User: The target is a Pseudoalteromonas protein containing a peptidase S24/S26A/S26B/S26C domain, and the binder is a nanobody.

Target sequence: MALIISNFNKLNNYADLPSGVSGLIEKNKDATFYGIASGRSMEGVGIFDGDLLLIDRSARVRQGDVIVVVYNGQFVCKIADLKNNQLVSASDDYPPVKIKESDEYNLEGVVTSSVRMHRGSVKGTL

Starting nanobody: QVQLQESGGGLVQPGGSLRLSCAASGTDRILIQLGWYRQAPGKERELVASISIYGASLYAESVEGRFTISRDNVKNTLYLQMNSLKPEDTAMYYCRDFQSKSWGQGTQVTVSS

Co-folded model of the target and the binder:
Amino acid sequence: MALIISNFNKLNNYADLPSGVSGLIEKNKDATFYGIASGRSMEGVGIFDGDLLLIDRSARVRQGDVIVVVYNGQFVCKIADLKNNQLVSASDDYPPVKIKESDEYNLEGVVTSSVRMHRGSVKGTL
Amino acid sequence: QVQLQESGGGLVQPGGSLRLSCAASGTDRILIQLGWYRQAPGKERELVASISIYGASLYAESVEGRFTISRDNVKNTLYLQMNSLKPEDTAMYYCRDFQSKSWGQGTQVTVSS
């Protein structure tokens, strides 16, 4: 099979990443923690089951951010739709959750990066 | 029982600033999730901003870029710095602890020329 790459720009040497990949994606090391994405609710933002997530616990949530909250004792990812005072998923299978005074959630942080292994898995590598 | 007391409200002209404080008492633990809500007459109470124990924050779109939420975990005190105030910000402002579902008594903010 011939692969046609017409808009691919590769980095030609390691000097373009002086601290490696971790230097590119882990900017706030003291506030960063890691999770493994589960399920399909975030596929609309390019996050798939098994992806590594880098989560900044100290970040300010901005419109459209992917965030992690603890809801009913479970970590869940949502998209912050601040303009409509709601949390949404990137899947039609899950309805929006309105942010109201009666809601029980704890904001854990903002997903700043995800890493997907195309050979092997994140869990297999850890 | 968590008890919350707001302060720092007042009358201010459009474009002005105020800093609200909320002191928590009745507990020795650091509160996990705190927030500011506001309620204008005849309207529903709405979330203004929230902040986690680690510092993650979330703001209502209407206050984005103008308000800053912060907290002092040692003092168990929550703050709201309000800049570039508008008449639409006029409301009673309430502090909330999400875990205990406790509310303060509120502090009035009035923005009027």

Where is the site?

Model: It spans the target's R57–V61 loop, L82, K83 and N85, and a stretch from E101 to G109 that runs from loop into strand. Numbering is sequential along each chain, rather than by an antibody scheme. Every structure and outcome here is computed, with no laboratory measurement behind it.

User: The starting nanobody is our incumbent, the best design so far. How should its S50→G/Y59→F variant rank in predicted binding?

Model: Below the incumbent. In CDR2, S50 grazes target Y105 and Y59 rests against target R60. Each mutation removes a hydroxyl, and glycine may loosen the backbone, but the variant has no reliable placement to show which matters.

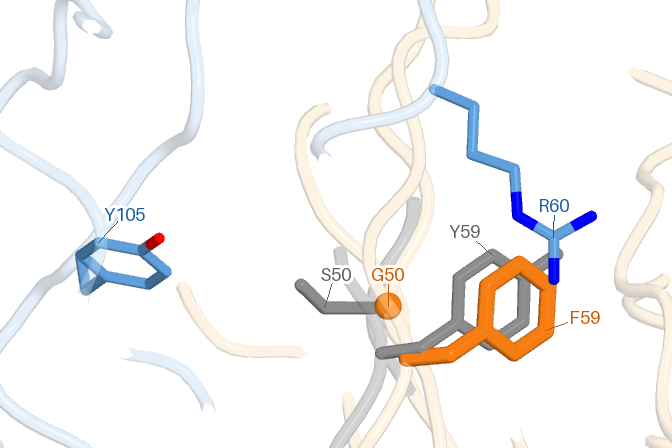
Y59→F and S50→G near target R60 and Y105, with old side chains gray, new ones orange and target residues blue. Throughout, dashed lines are the polar contacts of just the one model drawn; the discussion ignores those that don't recur across predictions.

User: Is Y54→S/A56→W/Q99→D expected to enhance or reduce affinity?

Model: It is expected to reduce it. Y54 lies against target R57, A56 pairs its backbone with that arginine and touches target L107, and Q99 hydrogen-bonds to target N106. Losing a ring, crowding the backbone pairing or adding negative charge could each hurt; the new contacts are unresolved.

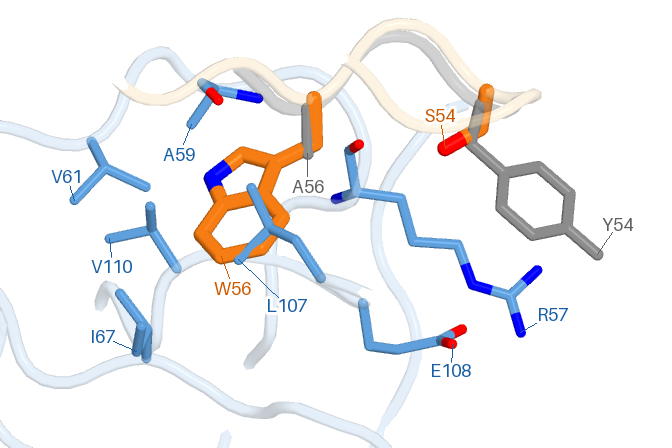
A56→W and Y54→S overlaid on the incumbent's pose, near target R57 and L107.

User: Is predicted binding enhanced by S52→M?

Model: No, it is diminished. This CDR2 serine only brushes target R57 and L107. The methionine variant finds no convincing fit, perhaps because the longer side chain lacks room.

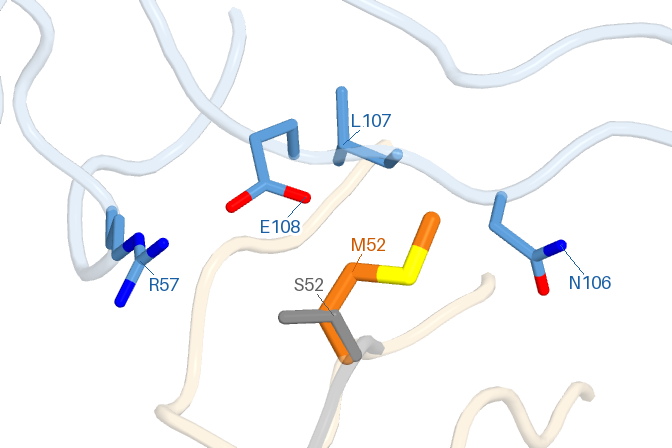
S52→M overlaid on the incumbent's pose, near target R57 and L107.

User: Where should Y54→R/L58→F rank?

Model: Below the incumbent in predicted binding. Arginine replaces the ring beside target R57, potentially setting like charges together, while phenylalanine enlarges a CDR2 residue nestled against target V61 and L82. With the docking uncertain, neither can be singled out.

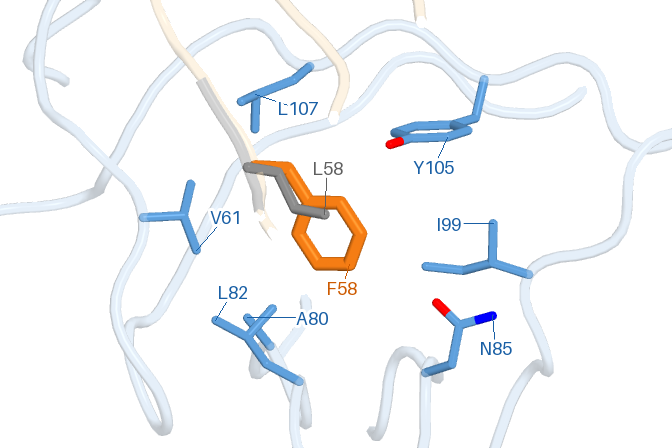
L58→F among target V61, L82 and L107.

User: Should K101→L raise or lower affinity?

Model: It is expected to raise it, so this becomes the incumbent. The CDR3 lysine forms a salt bridge with target E104, whereas leucine only skims target E101 through E104. Binder Q33 gains contact with target Y105, while Y37 loses target E101 and Q99 loses its bond to target N106. These contacts do not readily explain the gain, but the salt bridge appears dispensable.

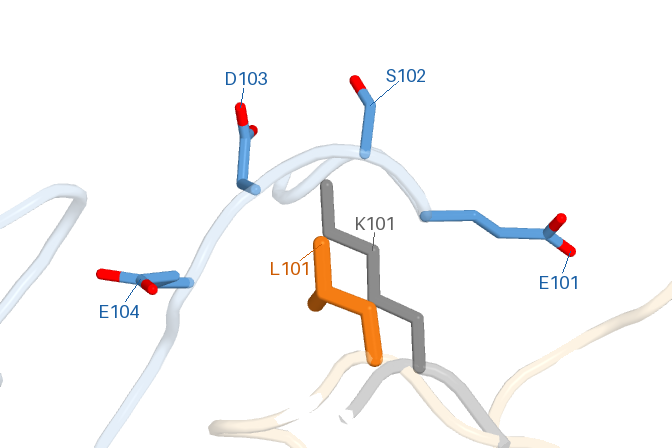
K101→L beside target E101, S102, D103 and E104.

User: With L101 carried forward, does I32→K improve binding?

Model: No, predicted binding is diminished. Isoleucine and lysine at this CDR1 position both make only glancing contact with target N106, so the contacts leave the decline unexplained.

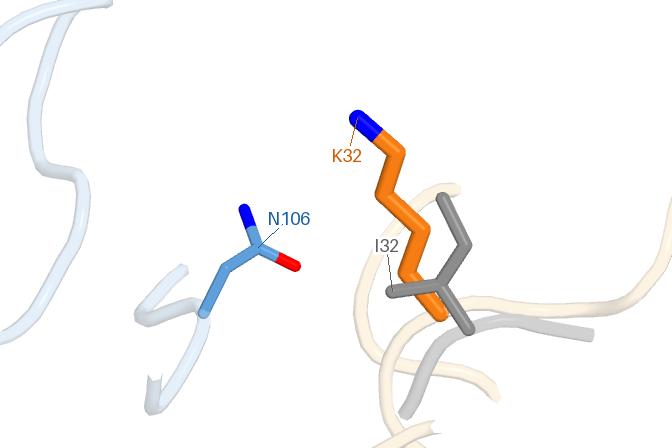
I32→K near target N106.

User: How should R29→K rank against the incumbent?

Model: About level in predicted binding, so R29 stays. The swap preserves a positive charge in CDR1, and neither residue touches the target consistently. Binder Q99 regains its hydrogen bond to target N106 without an evident benefit.

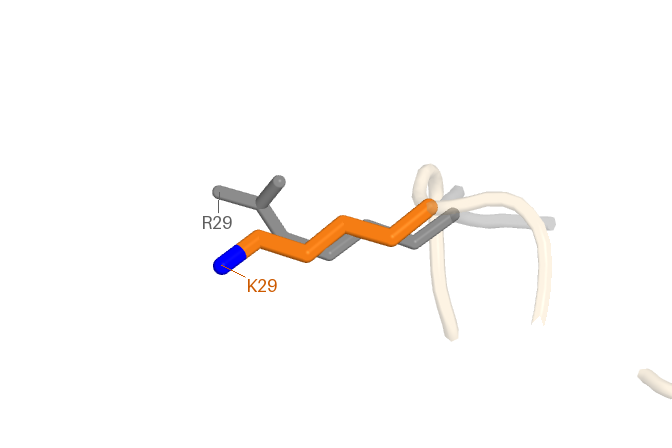
R29→K, with no target residue close enough to be drawn.

User: Is Q33→E/L58→I/L101→G expected to help or harm affinity?

Model: It is expected to harm it greatly, and no dependable complex emerges. Q33 in CDR1 lies across target Y105, N106 and L107 and hydrogen-bonds to the L107 backbone. Glutamate lacks its amide donor, which could matter. However, isoleucine also changes the shape against target V61 and L82, and glycine removes the side chain near target E104.

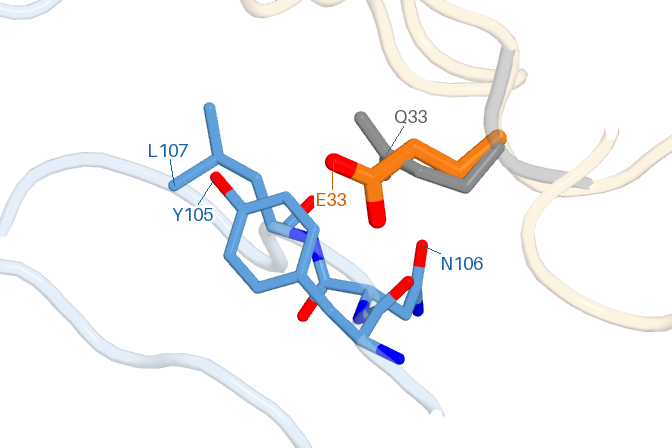
Q33→E overlaid on the incumbent's pose, against target Y105, N106 and L107.

User: Is binding enhanced by I32→K/L58→A/Q99→N?

Model: Yes, it is predicted to be, and all three mutations enter the incumbent. Q99 merely grazes target E104, whereas the shorter N99 hydrogen-bonds to target N106. A58 keeps leucine's contact with target V61 but gives up L82. K32 still just brushes target N106. Since I32→K alone is unfavorable, the benefit plausibly involves 58 or 99, though neither is isolated.

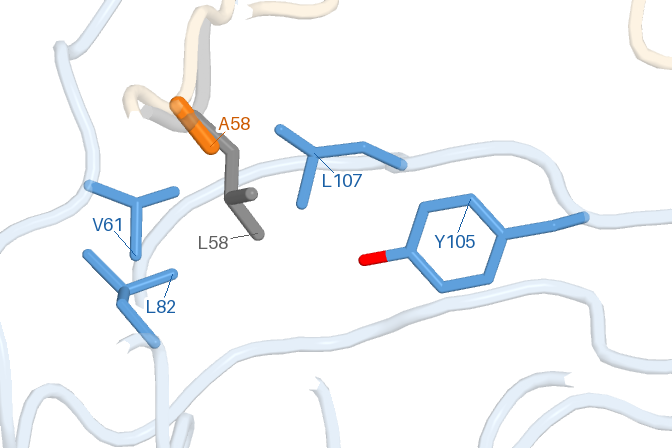
L58→A near target V61 and L82.

User: Where does Q33→I/Y54→K fall against this incumbent?

Model: Far below it in predicted binding. Isoleucine cannot reproduce glutamine's side-chain hydrogen bond to the target L107 backbone, and lysine puts positive charge where tyrosine meets target R57. Either could be responsible, and the variant's position is too uncertain to tell.

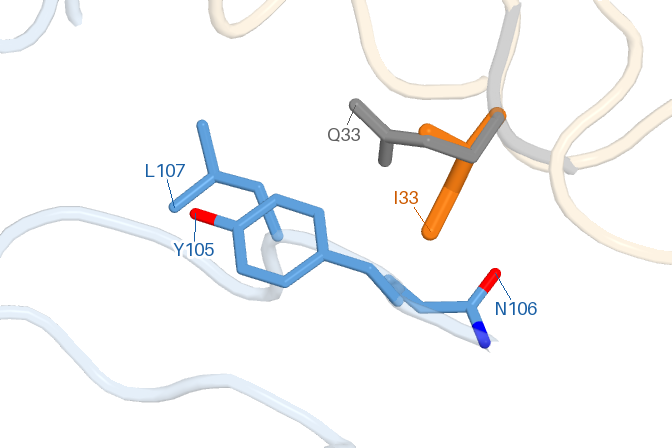
Q33→I overlaid on the incumbent's pose, beside target Y105, N106 and L107.

User: Is A56→M/F98→Y expected to be enhancing or reducing?

Model: Strongly reducing, with no credible binding arrangement predicted. A56 sits against target S58 and L107 while pairing with the R57 backbone, so methionine may crowd it. Tyrosine also adds a hydroxyl to the CDR3 ring that contacts target Y105, and the two effects cannot be separated.

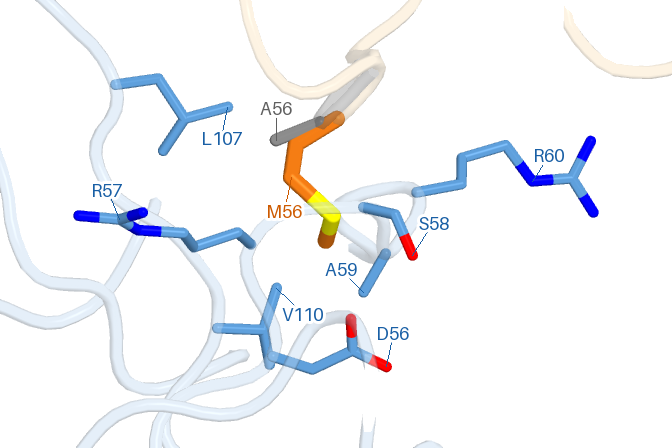
A56→M overlaid on the incumbent's pose, near target R57, S58 and L107.

User: Does A56→T enhance binding?

Model: No, it is predicted to diminish it. Threonine retains the backbone pairing with target R57, adds another hydrogen bond to that backbone, and touches target L107 and G109 in place of S58 and L107. The extra bond brings no net gain. Alongside the tryptophan and methionine variants, this suggests that space here suits alanine.

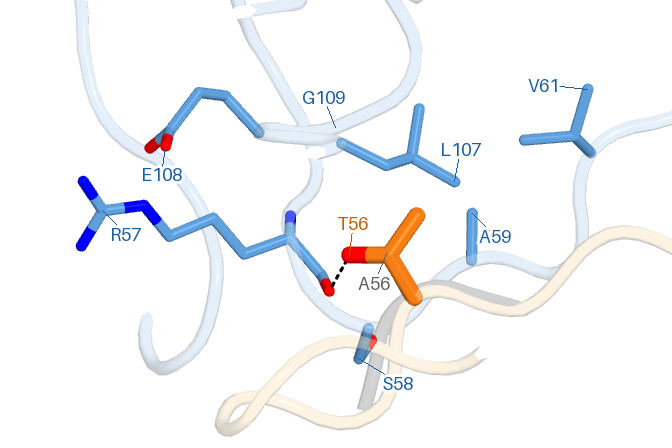
A56→T among target R57, S58, L107 and G109.

User: How should K32→S/Q33→T/L101→D rank?

Model: Far below the incumbent in predicted binding, with no trustworthy placement. K32 has only a light touch on target N106. Threonine may be too short for Q33's bond to the target L107 backbone, and aspartate replaces leucine against target S102, within an acidic loop that could repel it. Both explanations remain tentative.

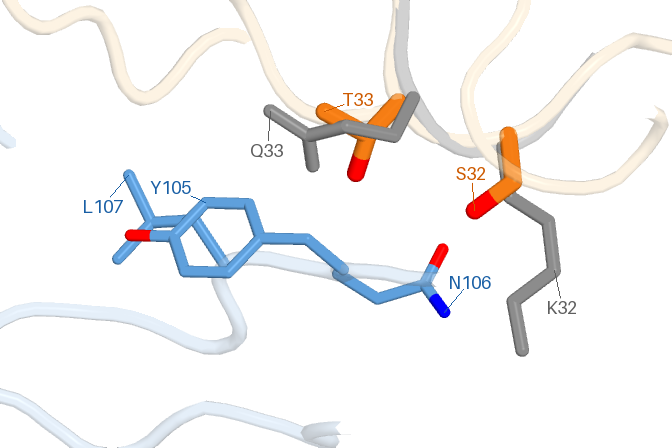
Q33→T and K32→S overlaid on the incumbent's pose, near target Y105, N106 and L107.

User: What is the expected effect of G55→F/S57→R on affinity?

Model: A large reduction. In CDR2, G55 skims target R57 through A59, and S57 makes backbone hydrogen bonds with target A59 and V61. The variant's contacts are undetermined, but two bulky side chains could keep these backbones apart.

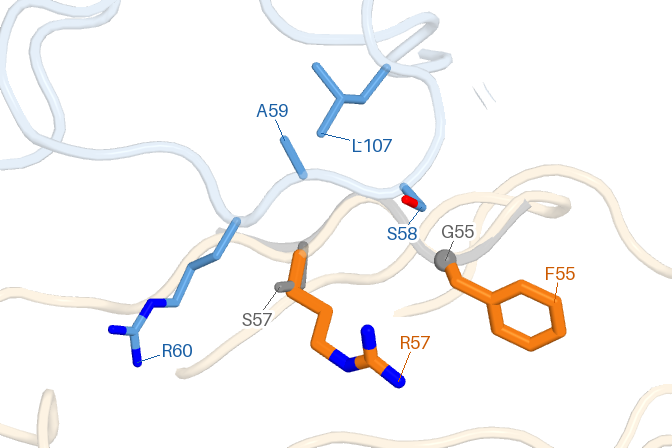
S57→R and G55→F overlaid on the incumbent's pose, beside target S58, A59 and R60.

User: Is binding enhanced by S57→L/N99→Y?

Model: No, it is predicted to fall sharply, without a well-defined complex. Leucine adds bulk where serine pairs with the backbone of target A59 and V61. Tyrosine replaces the small amide bonded to target N106. Either might disturb a close polar fit.

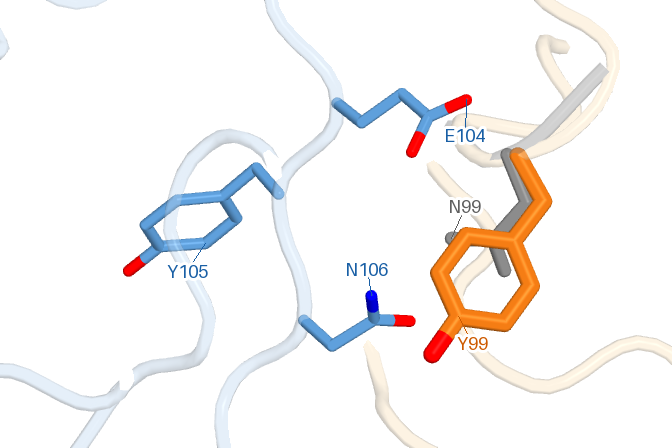
N99→Y overlaid on the incumbent's pose, near target E104, Y105 and N106.

User: How should G55→W rank?

Model: Far below the incumbent in predicted binding. Glycine hardly contacts target R57 through A59, yet replacing it alone leaves the docking unresolved. Together with the phenylalanine variant, this suggests that CDR2 needs glycine's small size or backbone freedom here.

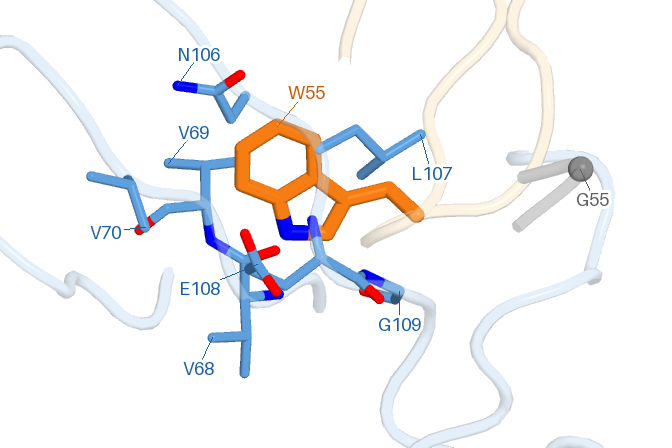
G55→W overlaid on the incumbent's pose, near target V68–V70 and N106–G109.

User: Is Y59→H/R96→H expected to strengthen or weaken affinity?

Model: It is expected to strengthen it, and both mutations join the incumbent. H59 keeps a ring against target R60. In CDR3, R96 hydrogen-bonds to the target E101 backbone, while H96 only grazes that residue. Framework L47 gains contact with target N85. A shift in seating might help, but neither histidine can take the credit alone.

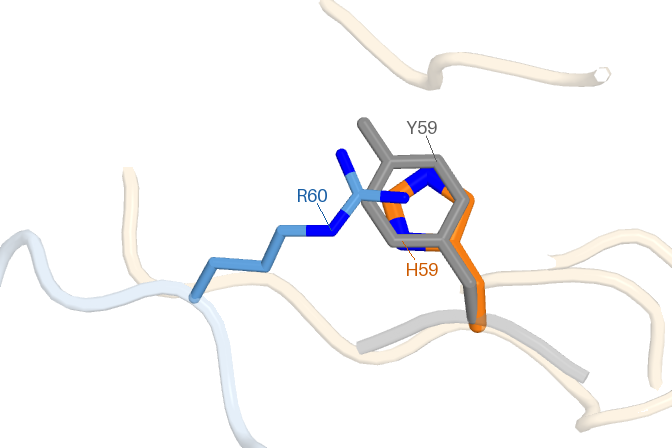
Y59→H against target R60.

User: Does I53→K enhance binding?

Model: No, predicted binding is essentially unaltered, so I53 stays. Neither side chain at this CDR2 position maintains contact with the target, which probably explains why the added charge is tolerated.

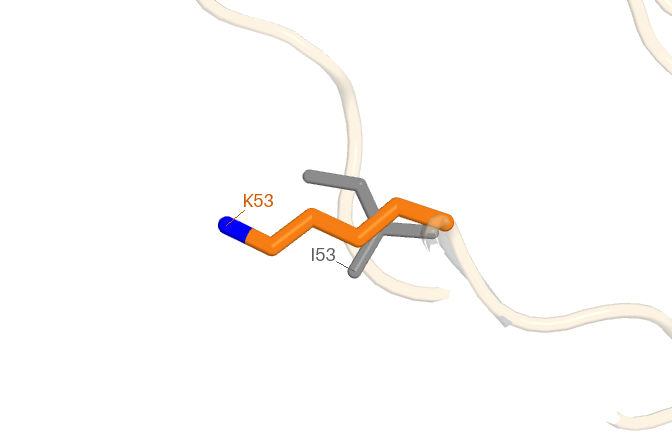
I53→K, with no target residue close enough to be drawn.

User: Which design is best overall?

Model: The one carrying I32→K/L58→A/Y59→H/R96→H/Q99→N/K101→L. Its predicted binding is far better than the starting nanobody's, although confidence in the modelled interface is only moderate.

Final sequence: QVQLQESGGGLVQPGGSLRLSCAASGTDRILKQLGWYRQAPGKERELVASISIYGASAHAESVEGRFTISRDNVKNTLYLQMNSLKPEDTAMYYCHDFNSLSWGQGTQVTVSS

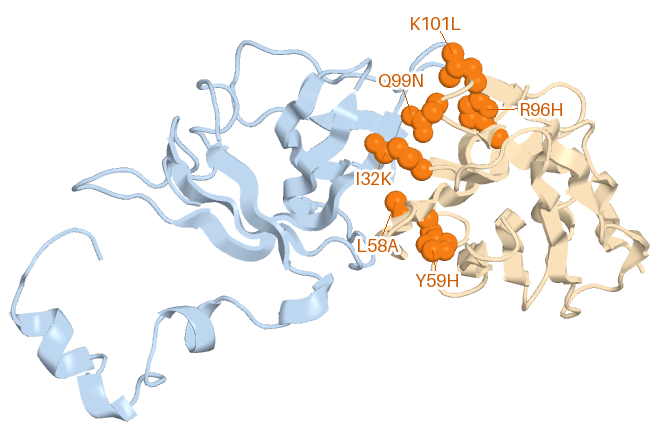
The whole final complex, with the target pale blue, the binder pale orange and side chains that differ from the start as orange spheres.

User: What does this target want from a binder?

Model: The predictions favor a compact CDR2 that pairs backbones with the target's R57–V61 loop. That means glycine at 55, alanine at 56 and small serines at 52 and 57. Alanine suffices at 58 against target V61, with rings on either side: Y54 against target R57 and H59 against target R60.

Along the target's Y105–L107 strand, the favored binder residues are glutamine at 33 to reach the L107 backbone, phenylalanine at 98 against Y105, and asparagine at 99 to bond with N106. These preferences are less certain because they come from combined mutations. Beside the target's acidic E101–E104 loop, leucine at 101 is preferred to lysine despite the lost salt bridge.

The framework supplies salt bridges from R45 to target E101 and from E64 to target R60, while L47, E61 and W103 contact target N85, K83 and E101, respectively. None of these positions is tested by mutation.

The predictions argue most directly against added bulk at binder positions 52, 55 and 56, and more tentatively against enlarging 57, replacing Q33 or putting positive charge at 54.